# Mutating a minibinder against an AMP-dependent synthetase/ligase domain

The target was an AMP-dependent synthetase/ligase domain-containing protein from Lachnospiraceae.

Target sequence: MVRKKIGVVMETIQEKIEKSFKENSPRIAIKKGEKNTTYSELYNEVKILSFNISNVWPEQRKYLLVWCDEIENTIKALLACLLSNNIAIPISKDYTEERIQHLQETYTIDGILVDRDKKMVLKILDF

Starting binder: SLRDLFSKDPIVALIALDQILAKKFPIEKRAEIQEKLQDAAERNASSFEAFFNKVADFLEEEE

Predicted starting complex, target first:
């Protein structure tokens, strides 16, 4: 008897992303000039960011702006929002602080993920 | 590119969506689309992939 393949196995997005990182672990995920980031390095940073986001907003489903100069940080932020069950709203790096303040006053926005300091280190700001 | 929305790598598909939304939609619509994406992602990986197919179809009609 041929065992029926379970075609409705409900793989979570977290499981699918983890498989992708595991299968590609030593490979280069992001190339930027001479700097390379492996899948392993990217996943480690995404997990840390996801955990930190969840600590700030344990209730989940928060609306979080993503305002980054560095593409690596945009990728980390998008993945971390996805894995922490929050709503990423990416905006152009060309937005001004004044325009962002206007968004906060007009819409329900709970926070922002931003890398706009000298070190371009991705930070979480609670509104 | 629209082709990247069909990638089997969810990382590639998610990045492609980000780039398209930033160019094509006002903030309110981006938030709505991202909310629905998160709804699909919370269900399962297959619903997540199906959502990207719907978005790709919508973008082809609007262009």
């Amino acid at each position: 008897m041929v065992r029926k393949k379970i075609g409705v196995v409900m793989e979570t997005i977290q499981e699918k992303i983890e498989k992708s990182f595991k299968e590609n672990s030593p490979r280069i995920a992001i190339k930027k000039g001479e700097k390379n980031t492996t899948y392993s390095e990217l996943y480690n940073e995404v997990k840390i960011l996801s955990f930190n986001i969840s600590n700030v907003w344990p209730e989940q489903r928060k609306y979080l702006l993503v305002w980054c100069d560095e593409i690596e940080n945009t990728i980390k932020a998008l993945l971390a929002c996805l894995l922490s069950n929050n709503i990423a709203i990416p905006i152009s790096k060309d937005y001004t602080e004044e325009r962002i303040q206007h968004l906060q006053e007009t819409y329900t926005i709970d926070g922002i993920l931003v890398d706009r300091d000298k070190k371009m280190v991705l930070k979480i700001l609670d509104f | 590119s629209l082709r990247d929305l069909f990638s089997k790598d969810p990382i590639v598909a998610l990045i492609a969506l980000d780039q398209i939304l930033a160019k094509k939609f006002p903030i309110e619509k981006r938030a709505e689309i991202q909310e629905k994406l998160q709804d699909a992602a919370e269900r399962n990986a297959s619903s997540f992939e199906a959502f990207f197919n719907k978005v790709a179809d919508f973008l082809e009609e609007e262009e």

All structures and binding outcomes described here were computed, and none was measured.

## The binder's third and fourth helices and their flanking contacts

Round 1 applied Asp9Glu/Glu42Lys/Phe48Met to the starting binder, the first incumbent. Asp9 had grazed target Ser20 and Tyr39, Glu42 had formed a salt bridge with target Arg61 and touched Asn85, and Phe48 had rested against target Ile13 and Leu82. The variant was much less likely to bind, by the model, and could not be placed reliably. Lysine facing arginine may have been repulsive, but its effect was not isolated.

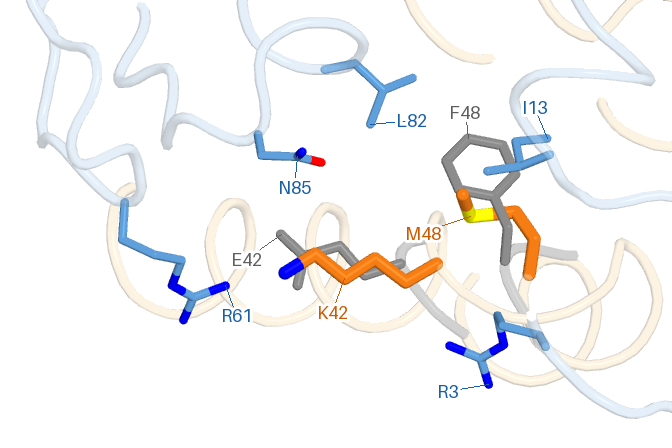
Glu42Lys and Phe48Met near target Ile13, Arg61, Leu82 and Asn85, with old side chains gray, new ones orange and target residues blue. Throughout, dashed lines are the polar contacts of just the one model drawn; the text follows the consensus of the predictions, so the two can differ.

Round 2 made Asp18Ser/Glu42Asp/Ala45Pro. Asp18 had touched target Leu78 and Pro90, and Glu42 had paired with target Arg61. Ala45, in helix 4, had lain against target Glu11 and Lys16, making a backbone-to-backbone hydrogen bond with Glu11. The result was a poorer predicted binder. Ser18 kept only target Leu78 and Asp42 kept the salt bridge. Pro45 touched target Glu11 and Thr12 but lost the hydrogen bond, plausibly because proline has no amide hydrogen.

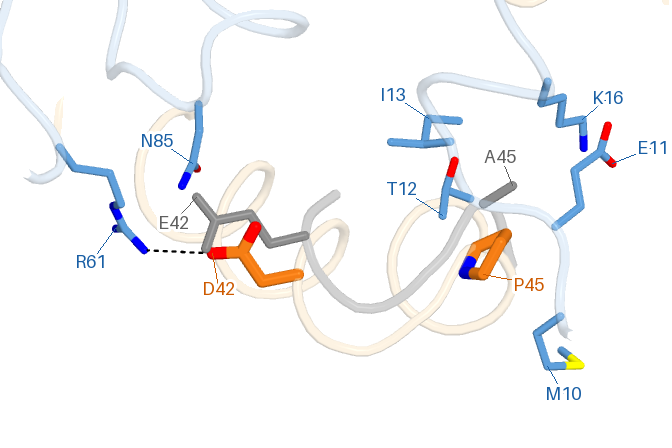
Ala45Pro and Glu42Asp near target Glu11, Thr12, Lys16, Arg61 and Asn85.

Round 3 introduced Glu42Pro alone, replacing the helix 3 partner of target Arg61 and Asn85. Binding became far less likely, by the model, and no dependable pose emerged. Proline removed the charge and probably also distorted the helix.

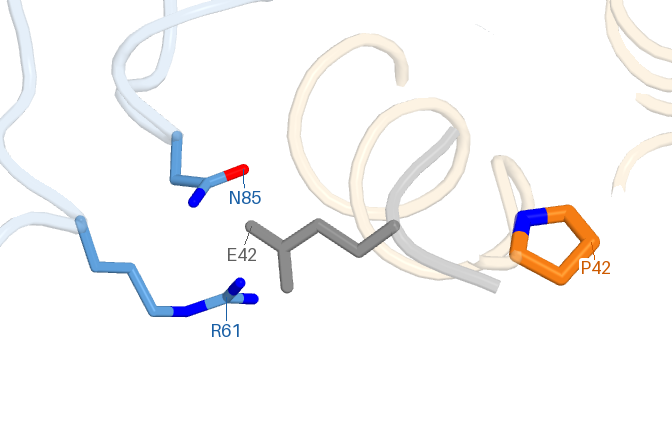
Glu42Pro beside target Arg61 and Asn85.

In round 4, Ala45Lys replaced the alanine next to target Glu11 and Lys16. This was a much poorer predicted binder, with no settled position on the target. A long side chain may not have fitted where the backbones met.

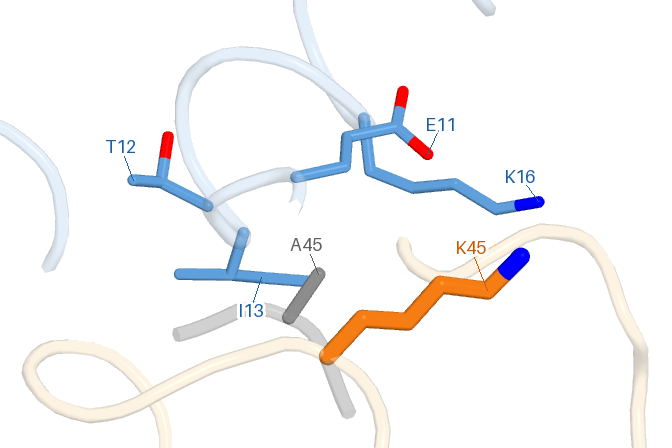
Ala45Lys with target Glu11, Thr12, Ile13 and Lys16.

Round 5 put the opposite charge at that backbone contact with Ala45Glu. The model rated it less likely to bind. Glu45 made no lasting target contact, and binder Phe48 traded target Leu82 for Ile17. Since neither charge helped, size seemed the likelier problem.

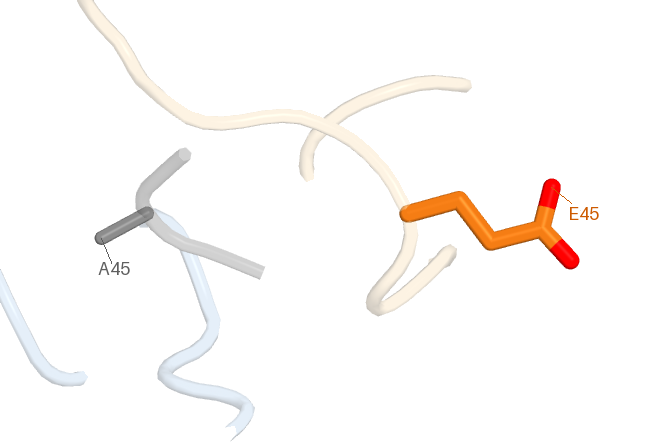
Ala45Glu, with the earlier binder superposed on the new pose and no target residue near enough to draw.

Round 6 tested Glu35Tyr, at a helix 3 residue hydrogen-bonded to target Tyr63. It gave a far poorer predicted binder whose placement was uncertain. The ring may have been unable to reproduce the carboxylate's bonding geometry.

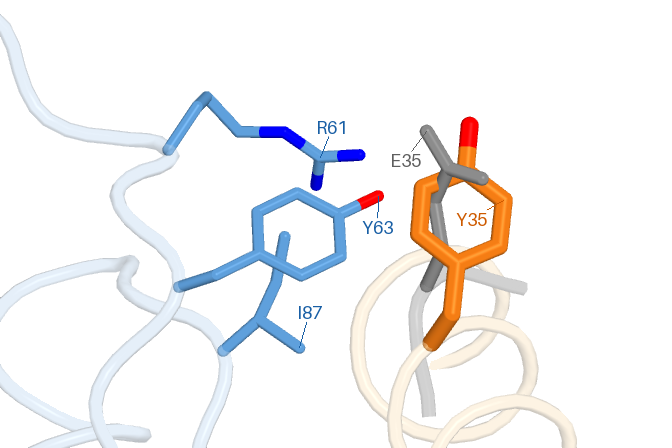
Glu35Tyr near target Arg61, Tyr63 and Ile87.

Round 7 combined Pro10Arg/Glu28Gln/Glu42Arg. Pro10 had contacted target Lys16 and Ile17, Glu28 had hydrogen-bonded to target Tyr107, and Glu42 had paired with target Arg61. The variant was less likely to bind, by the model. Arg10 sat near target Lys16 and Arg42 near target Arg61, while Gln28 touched Tyr107 without the hydrogen bond. Charge repulsion and the lost polar bonds could each have contributed.

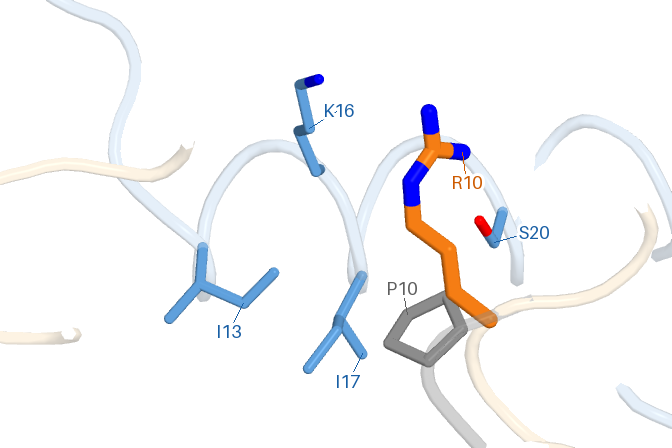
Pro10Arg near target Ile13, Lys16, Ile17 and Ser20.

Round 8 made Asp18Ile/Glu28Pro/Ala45Trp, changing the residues that met target Leu78 and Pro90, Tyr107, and Glu11 and Lys16, respectively. A much poorer predicted binder resulted, with no trustworthy pose. The helical proline and the bulky tryptophan were both plausible causes.

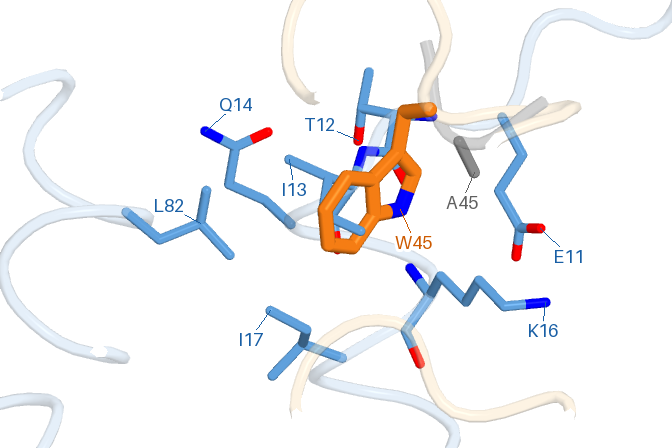
Ala45Trp, superposed on the earlier design's pose, near target Glu11, Thr12, Ile13 and Lys16.

In round 9, Ala45Met placed an uncharged side chain beside target Glu11 and Lys16. By the model, binding was much less likely, and the complex was poorly defined. This supported the inference that position 45 had little room.

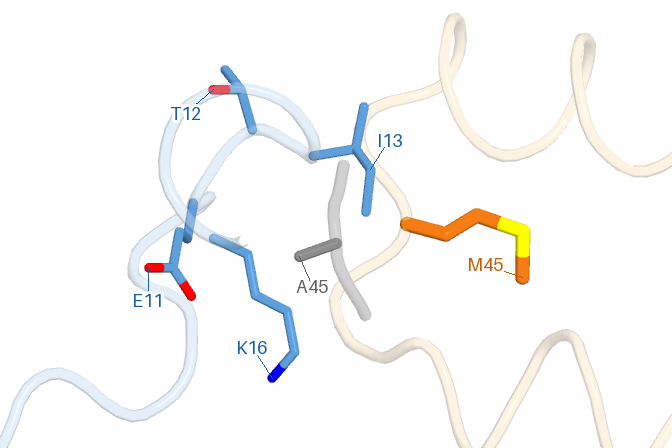
Ala45Met, superposed on the earlier design's pose, with target Glu11, Thr12, Ile13 and Lys16.

Round 10 tested Ala41Ile, where helix 3 touched target Ile13. It was a far poorer predicted binder and could not be positioned with confidence. The branched side chain probably crowded a close approach between the proteins.

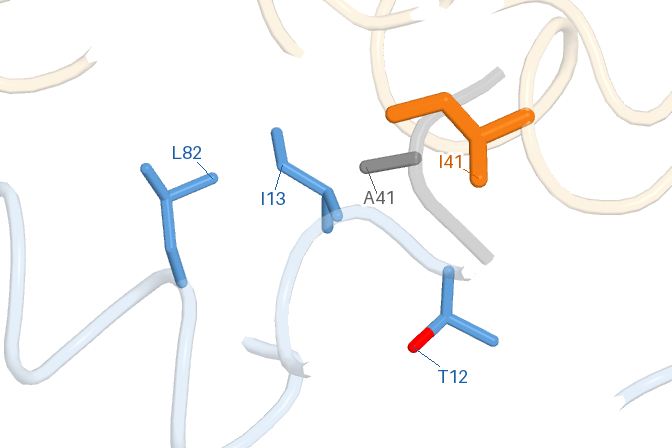
Ala41Ile near target Thr12, Ile13 and Leu82.

Round 11 applied Ile11Phe/Gln38Asn/Ala45Tyr. Ile11 had nestled against target Phe21, Tyr39 and Leu79. Gln38 had hydrogen-bonded to target Asn85 and the Leu82 backbone and touched Ile87, while Ala45 had adjoined target Glu11 and Lys16. The model found the variant far less likely to bind and gave no reliable pose. Tyr45 fitted the pattern of crowding, although the other mutations may also have mattered.

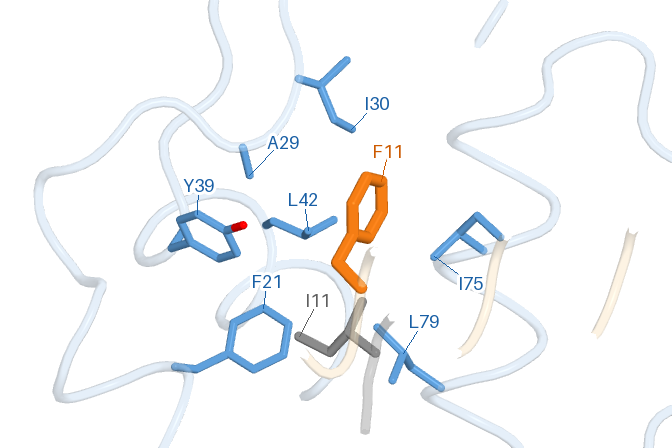
Ile11Phe among target Phe21, Tyr39, Leu42, Ile75 and Leu79.

## Helices 2 and 3 along the target's strands and helices

Round 12 introduced Ala31Ile in helix 3, where alanine had touched only target Ile89. This was a better predicted binder and became the incumbent. Ile31 kept that contact and reached target Tyr63 and Tyr107. It apparently filled spare hydrophobic space, outweighing small losses elsewhere, including binder Ile27's contact with target Ile89.

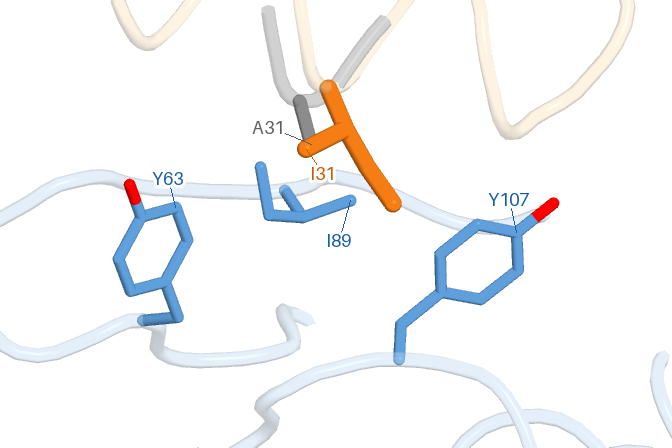
Ala31Ile among target Tyr63, Ile89 and Tyr107.

Round 13 made Ala13Gly at a helix 2 position with no persistent target contact. The variant was much less likely to bind than the new incumbent, by the model. Gly13 made no such contact either, but binder Ile11 lost target Leu79, binder Asp18 lost target Pro90, and Ala45 lost its backbone hydrogen bond. Glycine may have loosened the helix supporting the interface.

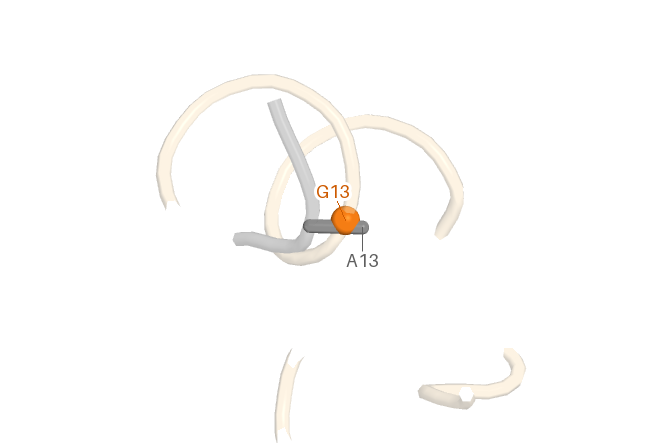
Ala13Gly, with no target residue close enough to be shown.

In round 14, Glu35Asp shortened the side chain that touched and hydrogen-bonded to target Tyr63. The outcome was a far poorer predicted binder. Asp35 nevertheless kept both interactions and added a salt bridge with target Arg61. Elsewhere, binder Gln38 lost its hydrogen bond to target Asn85, and binder Ala41 and Phe48 lost target Ile13 and Leu82, respectively. The shorter reach may have shifted the binder; with round 6, this suggested that glutamate's geometry mattered.

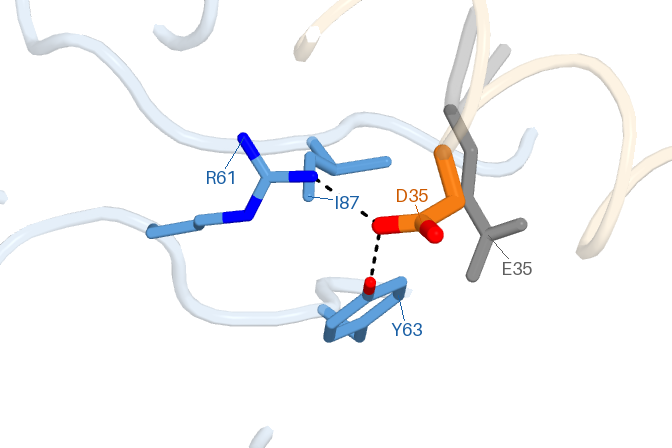
Glu35Asp near target Arg61, Tyr63 and Ile87.

Round 15 combined Asp9Asn/Arg30Gln/Gln34Met. In the incumbent, the loop residue Asp9 had hydrogen-bonded to target Ser20 and Tyr39, and Arg30 to target Tyr95 and the Pro90 backbone. Gln34 had only brushed target Ile87, Ala88 and Pro90. The model judged the variant more likely to bind, and all three mutations were carried forward. Asn9 kept the Tyr39 bond, Gln30 skimmed Pro90, and Met34 lay against Ala88 and Pro90. Binder Leu14 also gained target Leu78 and Leu79. Added nonpolar contact may have offset the lost hydrogen bonds, but no single mutation could be credited.

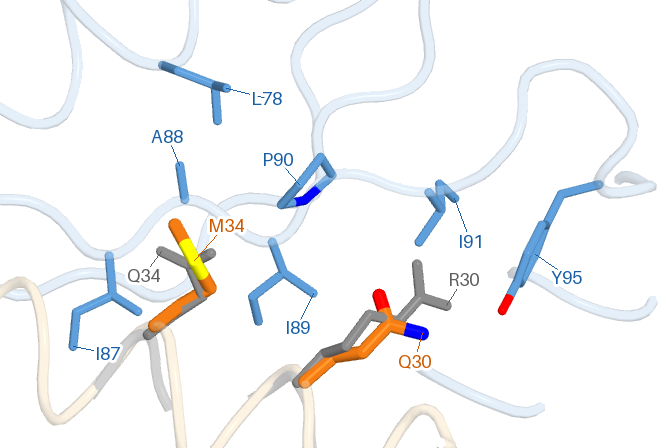
Gln34Met and Arg30Gln near target Ile87, Ala88, Pro90 and Tyr95.

Round 16 tested Leu14Tyr, at the helix 2 residue touching target Leu78 and Leu79. It produced a better predicted binder, which took over as incumbent. Tyr14 contacted target Leu78 and Leu82, binder Phe6 gained target Lys16, and binder Ile11 gained target Ile17 and Ser20. The ring may have seated the helix more snugly, although Met34 lost its contacts with target Ala88 and Pro90.

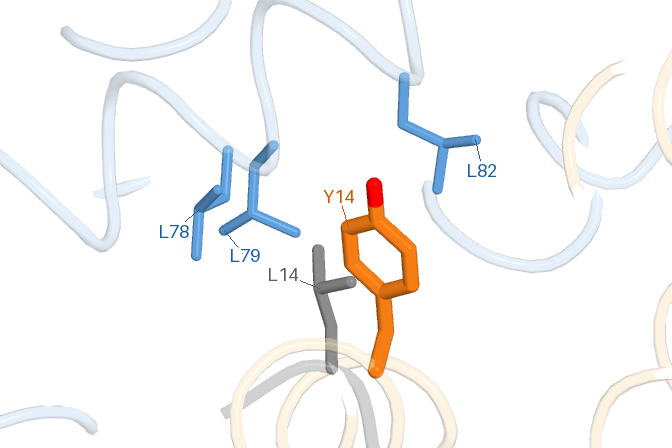
Leu14Tyr against target Leu78, Leu79 and Leu82.

## The patches around target Ile13 and Ile89

Round 17 made Phe48Val, replacing the helix 4 ring that spanned target Ile13 and Leu82. Binding was less likely than for the incumbent, by the model. Val48 retained only Ile13, which binder Phe6 and Ala45 now also touched. Valine was probably too short to cover the whole patch.

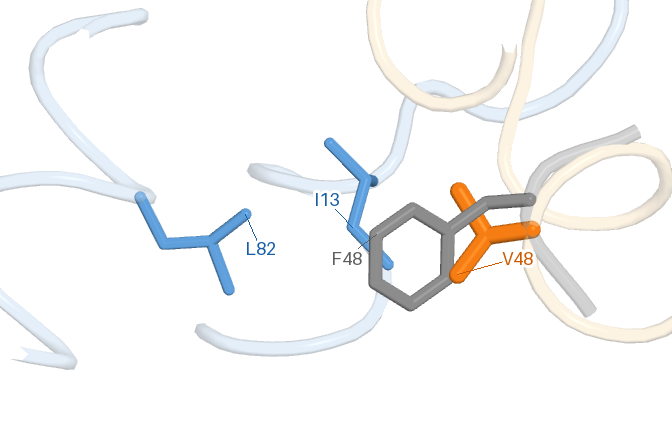
Phe48Val beside target Ile13 and Leu82.

Round 18 applied Gln19Asp/Phe48Asp/Glu49Asp. Gln19 had made glancing contact with target Ile71, Thr74, Leu78 and Pro90, Phe48 had covered target Ile13 and Leu82, and Glu49 had grazed target Lys16. This was a much poorer predicted binder. None of the aspartates held a steady target contact. Given round 17, losing the ring probably contributed, though the mutations were not separated.

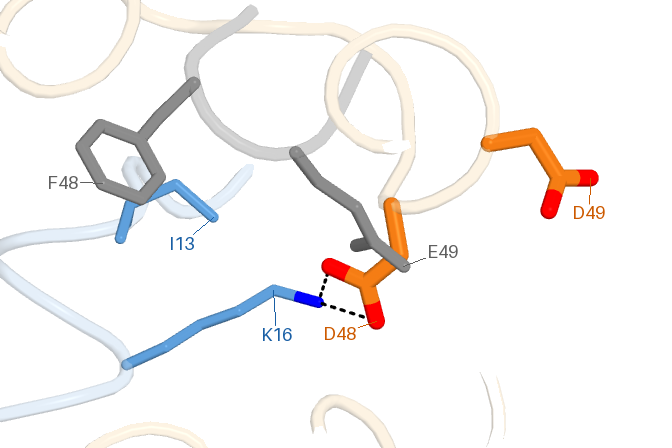
Phe48Asp and Glu49Asp near target Ile13 and Lys16, with the earlier binder superposed on the new pose.

In round 19, Ile31Phe enlarged the residue lying against target Tyr63, Ile89 and Tyr107. The variant was far less likely to bind, by the model. Phe31 touched the same residues, while binder Ala22 lost target Pro90 and Gln30 lost the hydrogen bond it had by then formed to that proline's backbone. The ring may have overfilled the site, but the contacts did not fully explain so large a drop.

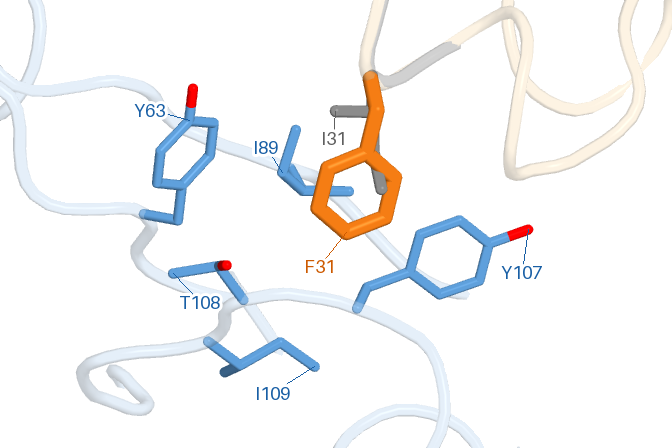
Ile31Phe near target Tyr63, Ile89 and Tyr107.

## What the target wants from a binder

The best design came from round 16 and carried Asp9Asn/Leu14Tyr/Arg30Gln/Ala31Ile/Gln34Met. It was a far better predicted binder than the start, with a confidently modelled interface.

Final binder: SLRDLFSKNPIVAYIALDQILAKKFPIEKQIEIMEKLQDAAERNASSFEAFFNKVADFLEEEE

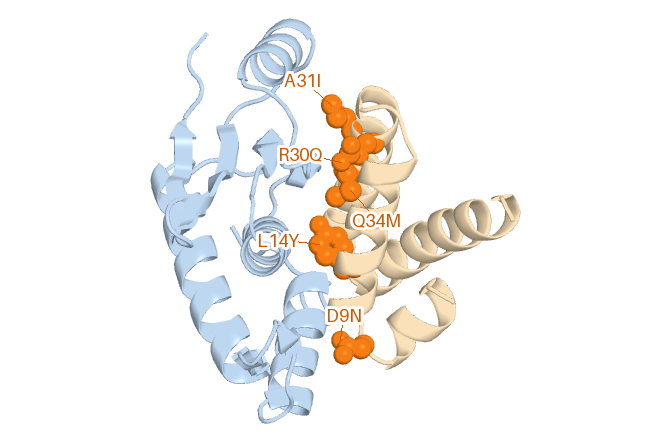
The final complex, with the target pale blue, the binder pale orange and side chains that differ from the start as orange spheres.

The predictions favored hydrophobic side chains sized to their sites. Binder position 31 did best with isoleucine against target Tyr63, Ile89 and Tyr107, alanine appearing too small and phenylalanine too large. Tyrosine at 14 and phenylalanine at 48 suited the surface formed by target Leu78, Leu82 and Ile13. Binder Pro10, Ile11 and Ile15 extended this nonpolar face, though none was tested alone.

Among polar contacts, the predictions favored glutamate at binder position 35 for target Tyr63 and an acidic residue at 42, alongside Asp39, for target Arg61. The best design also hydrogen-bonded through Asn9, Glu28, Gln30 and Gln38 to target Tyr39, Tyr107, Pro90 and Asn85, respectively, but their separate contributions remained unknown.

Alanine was favored at binder positions 41 and 45, where the chains came close and Ala45 bonded to the backbone of target Glu11. The predictions argued against larger side chains there, against glycine at 13 or proline at 42 and, less conclusively, against positive charges facing target Lys16 or Arg61.